Researcher: Which surface of the target does this binder cover?

Modeller: An exposed strand and the neighbouring helices of an SDR family oxidoreductase from Actinomycetes. The 83-residue minibinder lays its third strand along that strand and its second helix across the helical face. All structures and outcomes here are computed, not measured, and real binding may differ.

Researcher: The target sequence is MISLTETLAEELGPRIRVNAVAPAVVKTKFAEALYVGREEEAAAGYPLKRLGEPDDIGSLVAFLLSDESSWITGQTIVADGGVSLTGGV

The starting binder is LPVVIRKPNGFELTIYHKSRGGNHLFVLSFREEKPVSKVETLKVKIKAVERMMEEVKDKDEESYLIFKAVRKALERKLKRAQQ

This is the structural model for those sequences.
Amino acid sequence: MISLTETLAEELGPRIRVNAVAPAVVKTKFAEALYVGREEEAAAGYPLKRLGEPDDIGSLVAFLLSDESSWITGQTIVADGGVSLTGGV
Amino acid sequence: LPVVIRKPNGFELTIYHKSRGGNHLFVLSFREEKPVSKVETLKVKIKAVERMMEEVKDKDEESYLIFKAVRKALERKLKRAQQ
Repeated sequence: MISLTETLAEELGPRIRVNAVAPAVVKTKFAEALYVGREEEAAAGYPLKRLGEPDDIGSLVAFLLSDESSWITGQTIVADGGVSLTGGV
Repeated sequence: LPVVIRKPNGFELTIYHKSRGGNHLFVLSFREEKPVSKVETLKVKIKAVERMMEEVKDKDEESYLIFKAVRKALERKLKRAQQ
């Protein structure tokens, strides 16, 4: 399947790089009350054994915005602590 | 919704926020055609991220916190570039 990210990267290069980040659940202040005391259960299906935090995604996006990633375009980066590999269990 | 920043040298930065139907953050980065300082480039990207933060404020806490973390990471890069 040709994604929107791949299509836009092809059409807008070389002047514009287009990438996407697909995060899993990221902890928020509103959601913290729902998993306090249960974080180990919620994270059991993650190879990295923790839920994501905003900084986990923010650093990746900042890298993709910077010249440090100048050879990367058309890519969807799954940033999910590995949970998609285990089916979320 | 895209946020577009245009500078006199033709630089544009657009950051697309994930729609409700998917878990994707679209990241567009313009390659600058004219030499500009790394400091100026980072300042422009920080302003674009701040606009995205404003757009989602009080509407989407997860996106707001992610954009705030992006701003923090870009500010660290800016601080290093100014040394």

Each round mutates the incumbent, the best binder so far. How do Leu28→Ile and Leu74→Lys affect recognition?

Modeller: Predicted recognition suffers badly, with no reliable binding arrangement. Binder Leu28 lay against target Ile16 and Val18, and binder Leu74 against target Ala62. A charge on that nonpolar patch may be costly, but either mutation could be responsible.

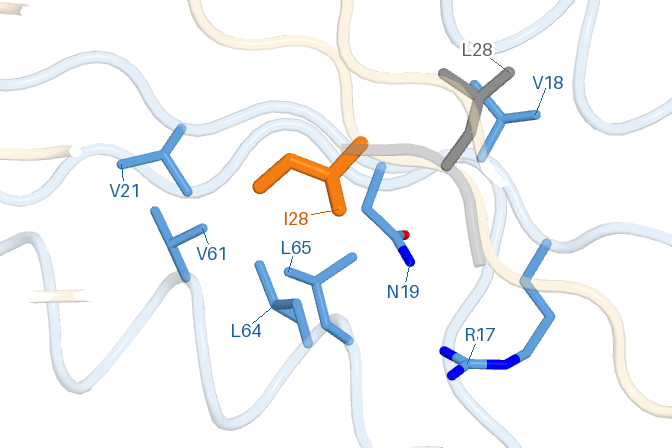
Leu28→Ile near target Val18, Val61 and Leu64, with the old side chain gray, the new orange and target residues blue. In every panel, a dashed line is a polar contact in that particular model; only those that persist from model to model count as bonds in the text.

Researcher: Is Phe30→Lys with Ile66→Glu worth synthesizing for tighter binding?

Modeller: No, it probably binds far worse, and no dependable pose emerges. Binder Phe30 covered target Ile16, and binder Ile66 met target Ile57. Both hydrophobic partners are now offered charges, plausibly a poor match.

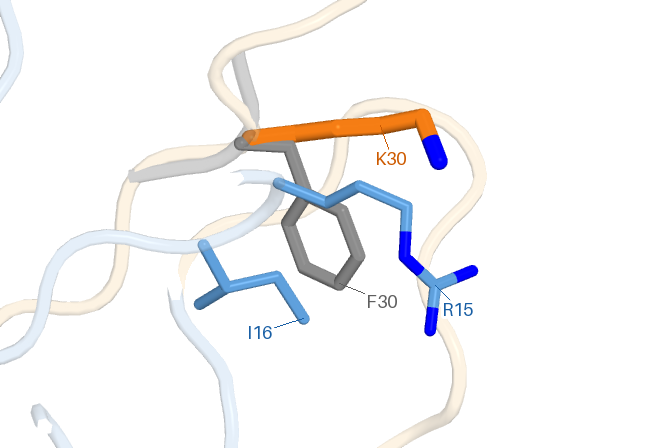
Phe30→Lys beside target Arg15 and Ile16.

Researcher: Do Phe30→Val and Lys38→Arg alter the association's stability?

Modeller: Yes, it is predicted to become more stable, and this becomes the incumbent. Binder Val30 leaves target Ile16 for target Leu65 and hydrogen-bonds through its backbone to target Arg17. Binder Phe26 replaces Leu25 in pairing with target Val21, suggesting the strand slides by one residue. On the binder's first helix, Arg38 forms a salt bridge with target Asp67, where lysine had no lasting contact. Either mutation could drive the gain.

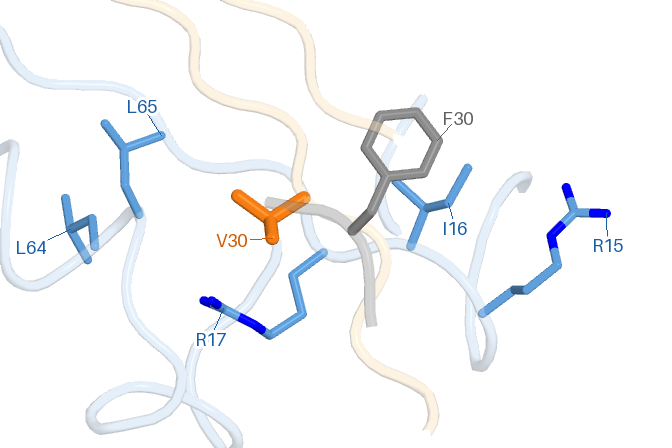
Phe30→Val with target Ile16, Arg17 and Leu65.

Researcher: Do Arg31→Tyr and Leu65→Val do anything to binding?

Modeller: Yes, they are expected to weaken it. Tyrosine keeps arginine's contacts with target Arg15 and Ile16 and removes a like-charge pairing. On the binder's second helix, however, Val65 keeps target Pro54 but loses target Thr28, perhaps being too short.

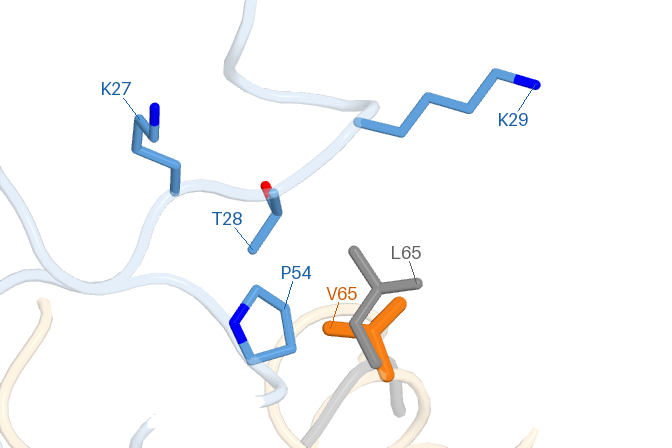
Leu65→Val near target Thr28 and Pro54.

Researcher: Should I expect Val30→Thr and Arg38→Phe to leave binding intact?

Modeller: Expect a large change for the worse. Threonine keeps the backbone bond to target Arg17 but loses target Leu65, which its hydroxyl probably suits poorly. Phenylalanine rests on target Asp67 and Glu68 but cannot form arginine's salt bridge.

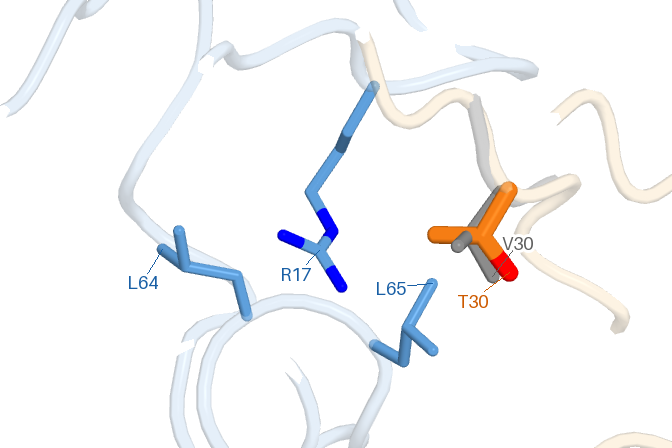
Val30→Thr with target Arg17 and Leu65.

Researcher: How is recognition affected by Leu25→Lys and Glu61→Gln?

Modeller: It suffers in the prediction. Binder position 25 only grazes the target either way. Binder Glu61 hydrogen-bonded to target Thr28 and the backbone of target Lys29 and Phe30. Glutamine holds none of these, perhaps because a neutral amide accepts hydrogen bonds less strongly.

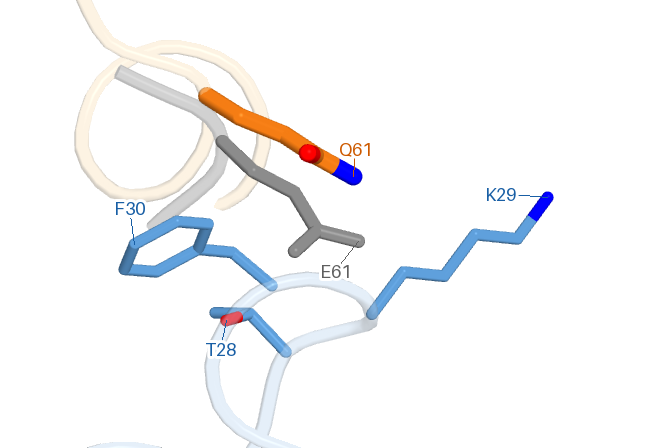
Glu61→Gln near target Thr28, Lys29 and Phe30.

Researcher: Would Arg38→Leu with Arg80→Lys be worth making?

Modeller: No, predicted binding is much worse. Leucine gives up the salt bridge to target Asp67 and finds no substitute. Binder position 80 has no steady contact before or after, so the lost bridge is the likelier cause.

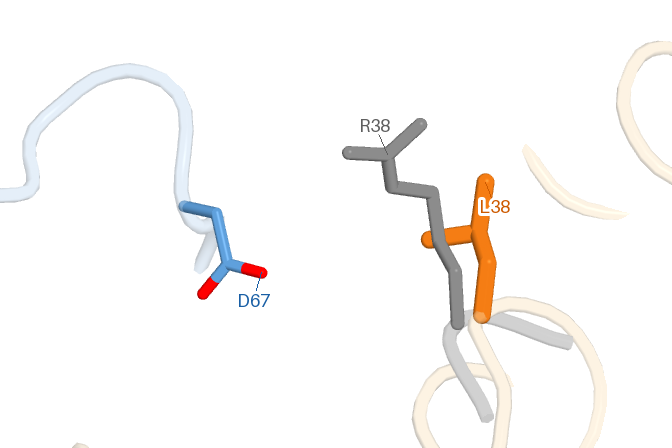
Arg38→Leu beside target Asp67.

Researcher: Do Ser29→Ala and Val30→Phe change how stable the association is?

Modeller: Yes, it becomes far less stable in the model. Binder position 29 only skims the target either way. Phenylalanine keeps the backbone bond to target Arg17, but target Leu65 loses both binder position 30 and binder Ile15. The original ring may not fit the shifted strand.

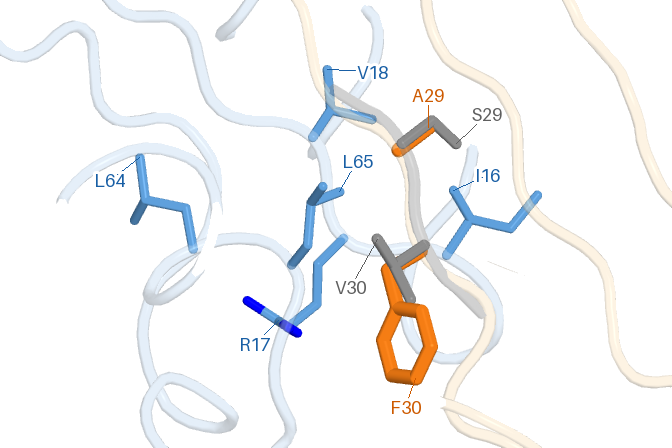
Val30→Phe and Ser29→Ala with target Arg17, Val18 and Leu65.

Researcher: Do Ile15→Leu and Leu74→Lys affect binding at all?

Modeller: Yes, they sharply weaken predicted binding, leaving no credible pose. Binder Ile15, on the second strand, touched target Leu65, and binder Leu74 covered target Ala62. Lys74 has now appeared with two different partners and this result, which casts suspicion on it.

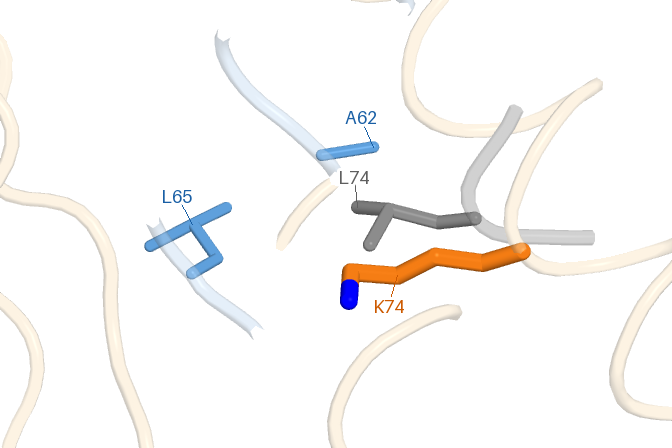
Leu74→Lys near target Ala62 and Leu65.

Researcher: Will Lys45→Ala and Glu54→Arg preserve binding or change it?

Modeller: Change it for the better, by prediction, and the incumbent takes both. On the binder's first helix, Ala45 still touches target Leu65 but drops lysine's hydrogen bond to its backbone. Binder Leu13 joins in there, and binder Phe26 reaches target Val61, though binder Glu61 loosens its hold. Alanine may permit closer packing. Binder position 54 has no steady contact either way, so its share is unclear.

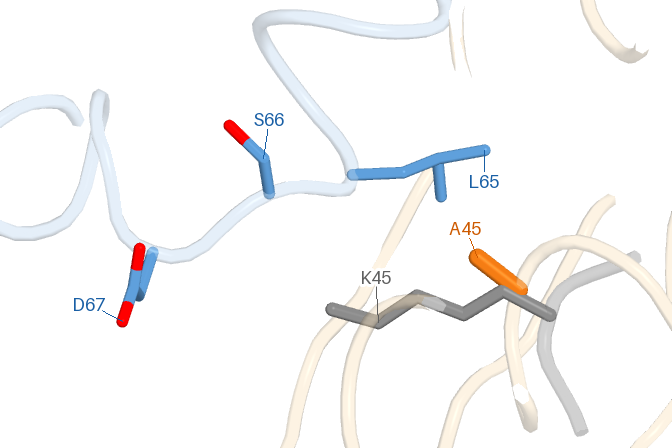
Lys45→Ala with target Leu65, Ser66 and Asp67.

Researcher: What do Glu62→Phe and Leu74→Val mean for recognition?

Modeller: Predicted recognition is essentially the same, so the incumbent stays. Phenylalanine trades glutamate's contact with target Thr28 for target Pro23, Val25 and Val26, while binder Phe26 loses target Val21 and Val61, possibly cancelling the gain. Valine, still nonpolar, keeps target Ala62.

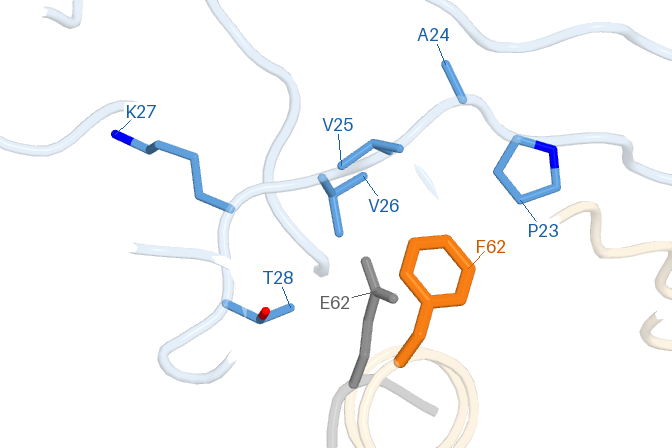
Glu62→Phe near target Pro23, Val25, Val26 and Thr28.

Researcher: Is Leu13→Met with Glu33→Met worth synthesizing?

Modeller: Probably not; computed binding looks unchanged. Binder Met13 touches target Leu65 as leucine did. In the loop after the binder's third strand, Met33 loses glutamate's backbone bond and packing with target Arg15, apparently at little cost.

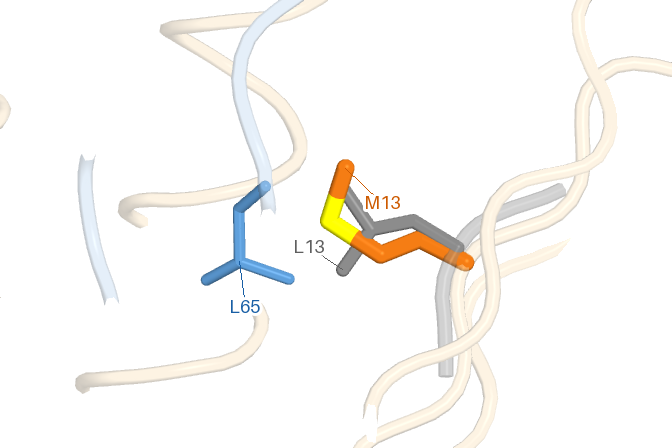
Leu13→Met beside target Leu65.

Researcher: Do Leu25→Met and Lys72→Glu shift the association's stability?

Modeller: Yes, modelled stability falls. Methionine, like leucine, only brushes the target. Glutamate turns binder Lys72's salt bridge with target Asp55 into a meeting of negative charges, the more plausible cause.

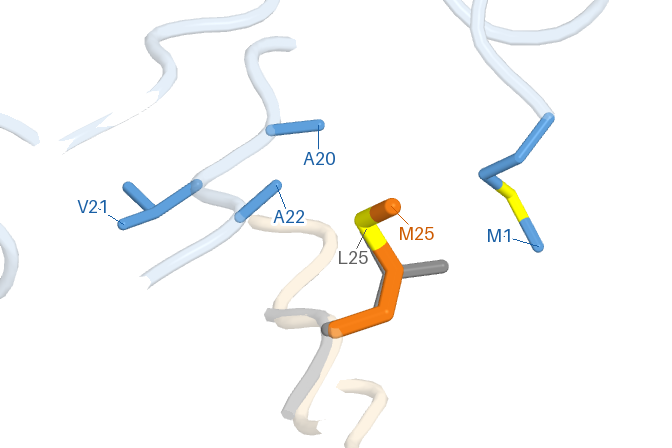
Leu25→Met near target Ala20, Val21 and Ala22.

Researcher: Do Glu33→Arg and Lys72→Leu do anything to binding?

Modeller: Yes, they are predicted to weaken it. Leucine forfeits the bridge to target Asp55, and arginine loses contact with target Arg15. Since methionine lost that contact harmlessly, any penalty at binder position 33 may come from the positive charge.

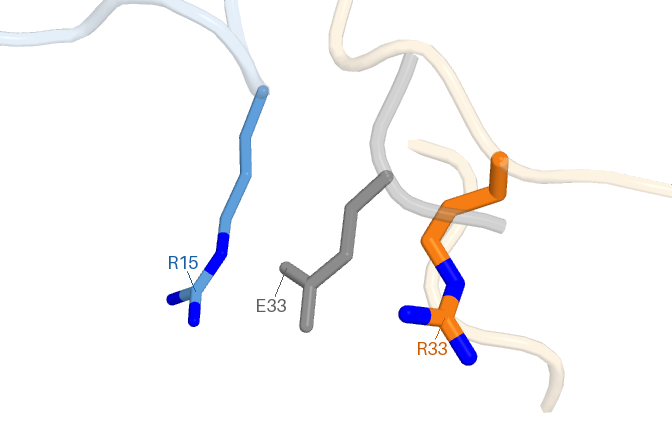
Glu33→Arg beside target Arg15.

Researcher: Should Leu65→Ile and Ala69→Ser leave binding intact or change it?

Modeller: They should leave it intact, by prediction, and are not carried forward. Isoleucine keeps target Pro54 and adds target Thr28. Serine, where alanine simply packed, hydrogen-bonds to target Asp55 and the Pro54 backbone. Those bonds may merely repay the cost of shedding water.

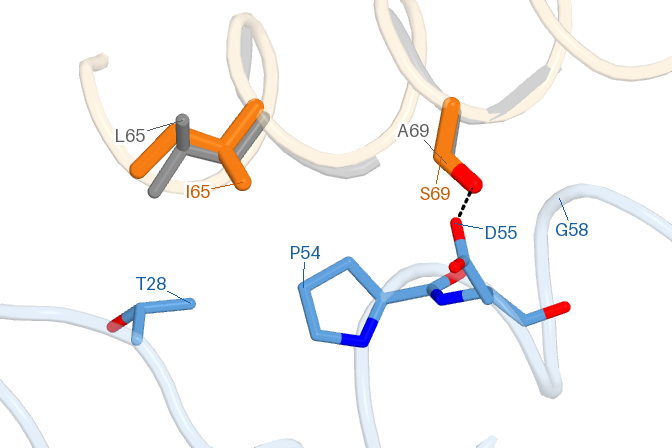
Ala69→Ser and Leu65→Ile with target Thr28, Pro54 and Asp55.

Researcher: How does recognition respond to Glu33→Arg with Ile66→Leu?

Modeller: Predicted recognition suffers. Leucine retains isoleucine's contacts with target Pro54 and Ile57. Arginine again loses target Arg15, and binder Val30 and Glu32 stop packing against target Arg17. Charge repulsion could be unsettling this end of the strand.

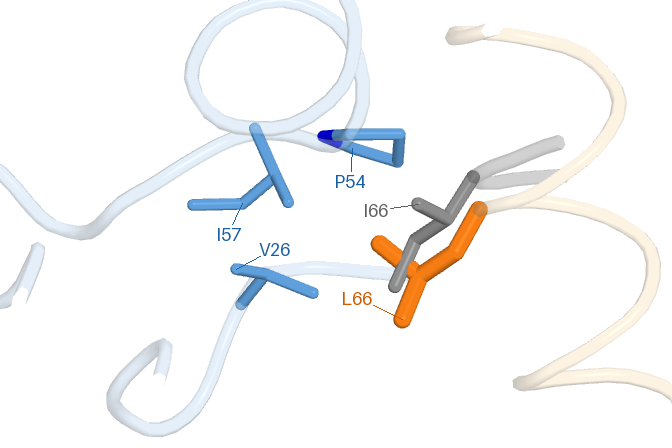
Ile66→Leu near target Val26, Pro54 and Ile57.

Researcher: Is Ala73→Leu with Leu74→Asp worth making?

Modeller: No, it probably binds far worse, with no trustworthy pose. Binder Ala73 sat just off target Gly58, Ser59 and Ala62, where leucine may be too bulky. Aspartate replaces the nonpolar contact with target Ala62 with a charge.

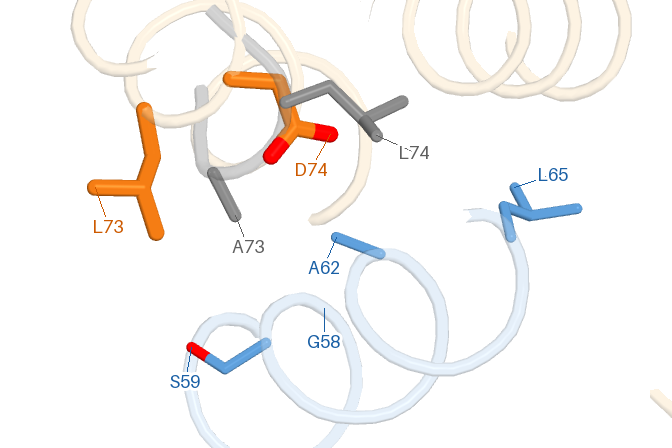
Ala73→Leu and Leu74→Asp, laid onto the incumbent's pose, near target Gly58, Ser59 and Ala62.

Researcher: Do Glu33→Lys and Arg38→Ile alter the association's stability?

Modeller: Yes, predicted stability drops steeply. Lysine loses glutamate's hold on target Arg15. Isoleucine still touches target Asp67 but cannot pair with its charge, so contact alone seems insufficient there.

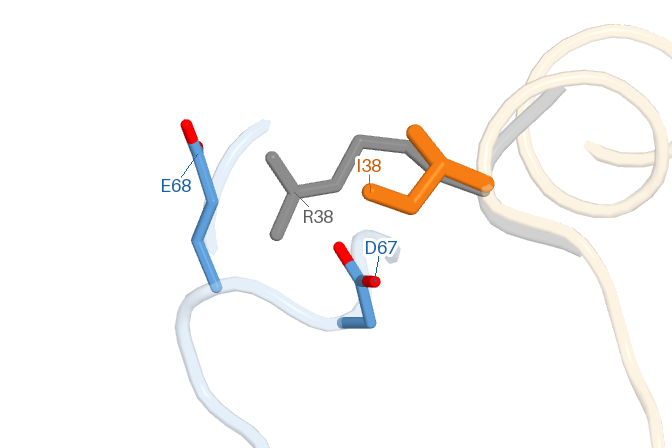
Arg38→Ile beside target Asp67 and Glu68.

Researcher: Which design comes out best overall?

Modeller: The one carrying Phe30→Val, Lys38→Arg, Lys45→Ala and Glu54→Arg. It is predicted to bind far better than the start, with a confidently modelled interface.

Its sequence is LPVVIRKPNGFELTIYHKSRGGNHLFVLSVREEKPVSRVETLKVAIKAVERMMREVKDKDEESYLIFKAVRKALERKLKRAQQ

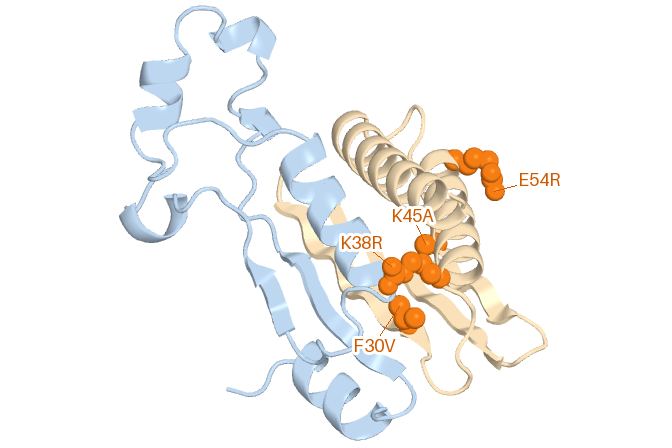
The whole final complex, target pale blue and binder pale orange, with side chains that differ from the start as orange spheres.

Researcher: What does this target want from a binder?

Modeller: The predictions favor a strand whose backbone pairs with target Arg15, Arg17, Asn19 and Val21, beside a hydrophobic core. Binder Phe26 and Leu28 cover target Val61, while binder Leu13, Ile15, Leu28, compact Val30 and small Ala45 surround target Leu65. On the second helix, they favor nonpolar side chains at binder positions 65, 66, 70 and 74, against target Pro54, Ile57, Val61 and Ala62.

Around the rim they favor complementary charges: binder Arg38 with target Asp67, binder Lys72 with target Asp55 and, though never varied, binder Lys77 with target Glu68 and binder Glu32 with target Arg17.

They disfavor charges at binder positions 66 and 74, polar or bulky residues at 30, positive charge at 33, and losing the bridges at 38 and 72. Because mutations came in pairs, each of these preferences remains an inference.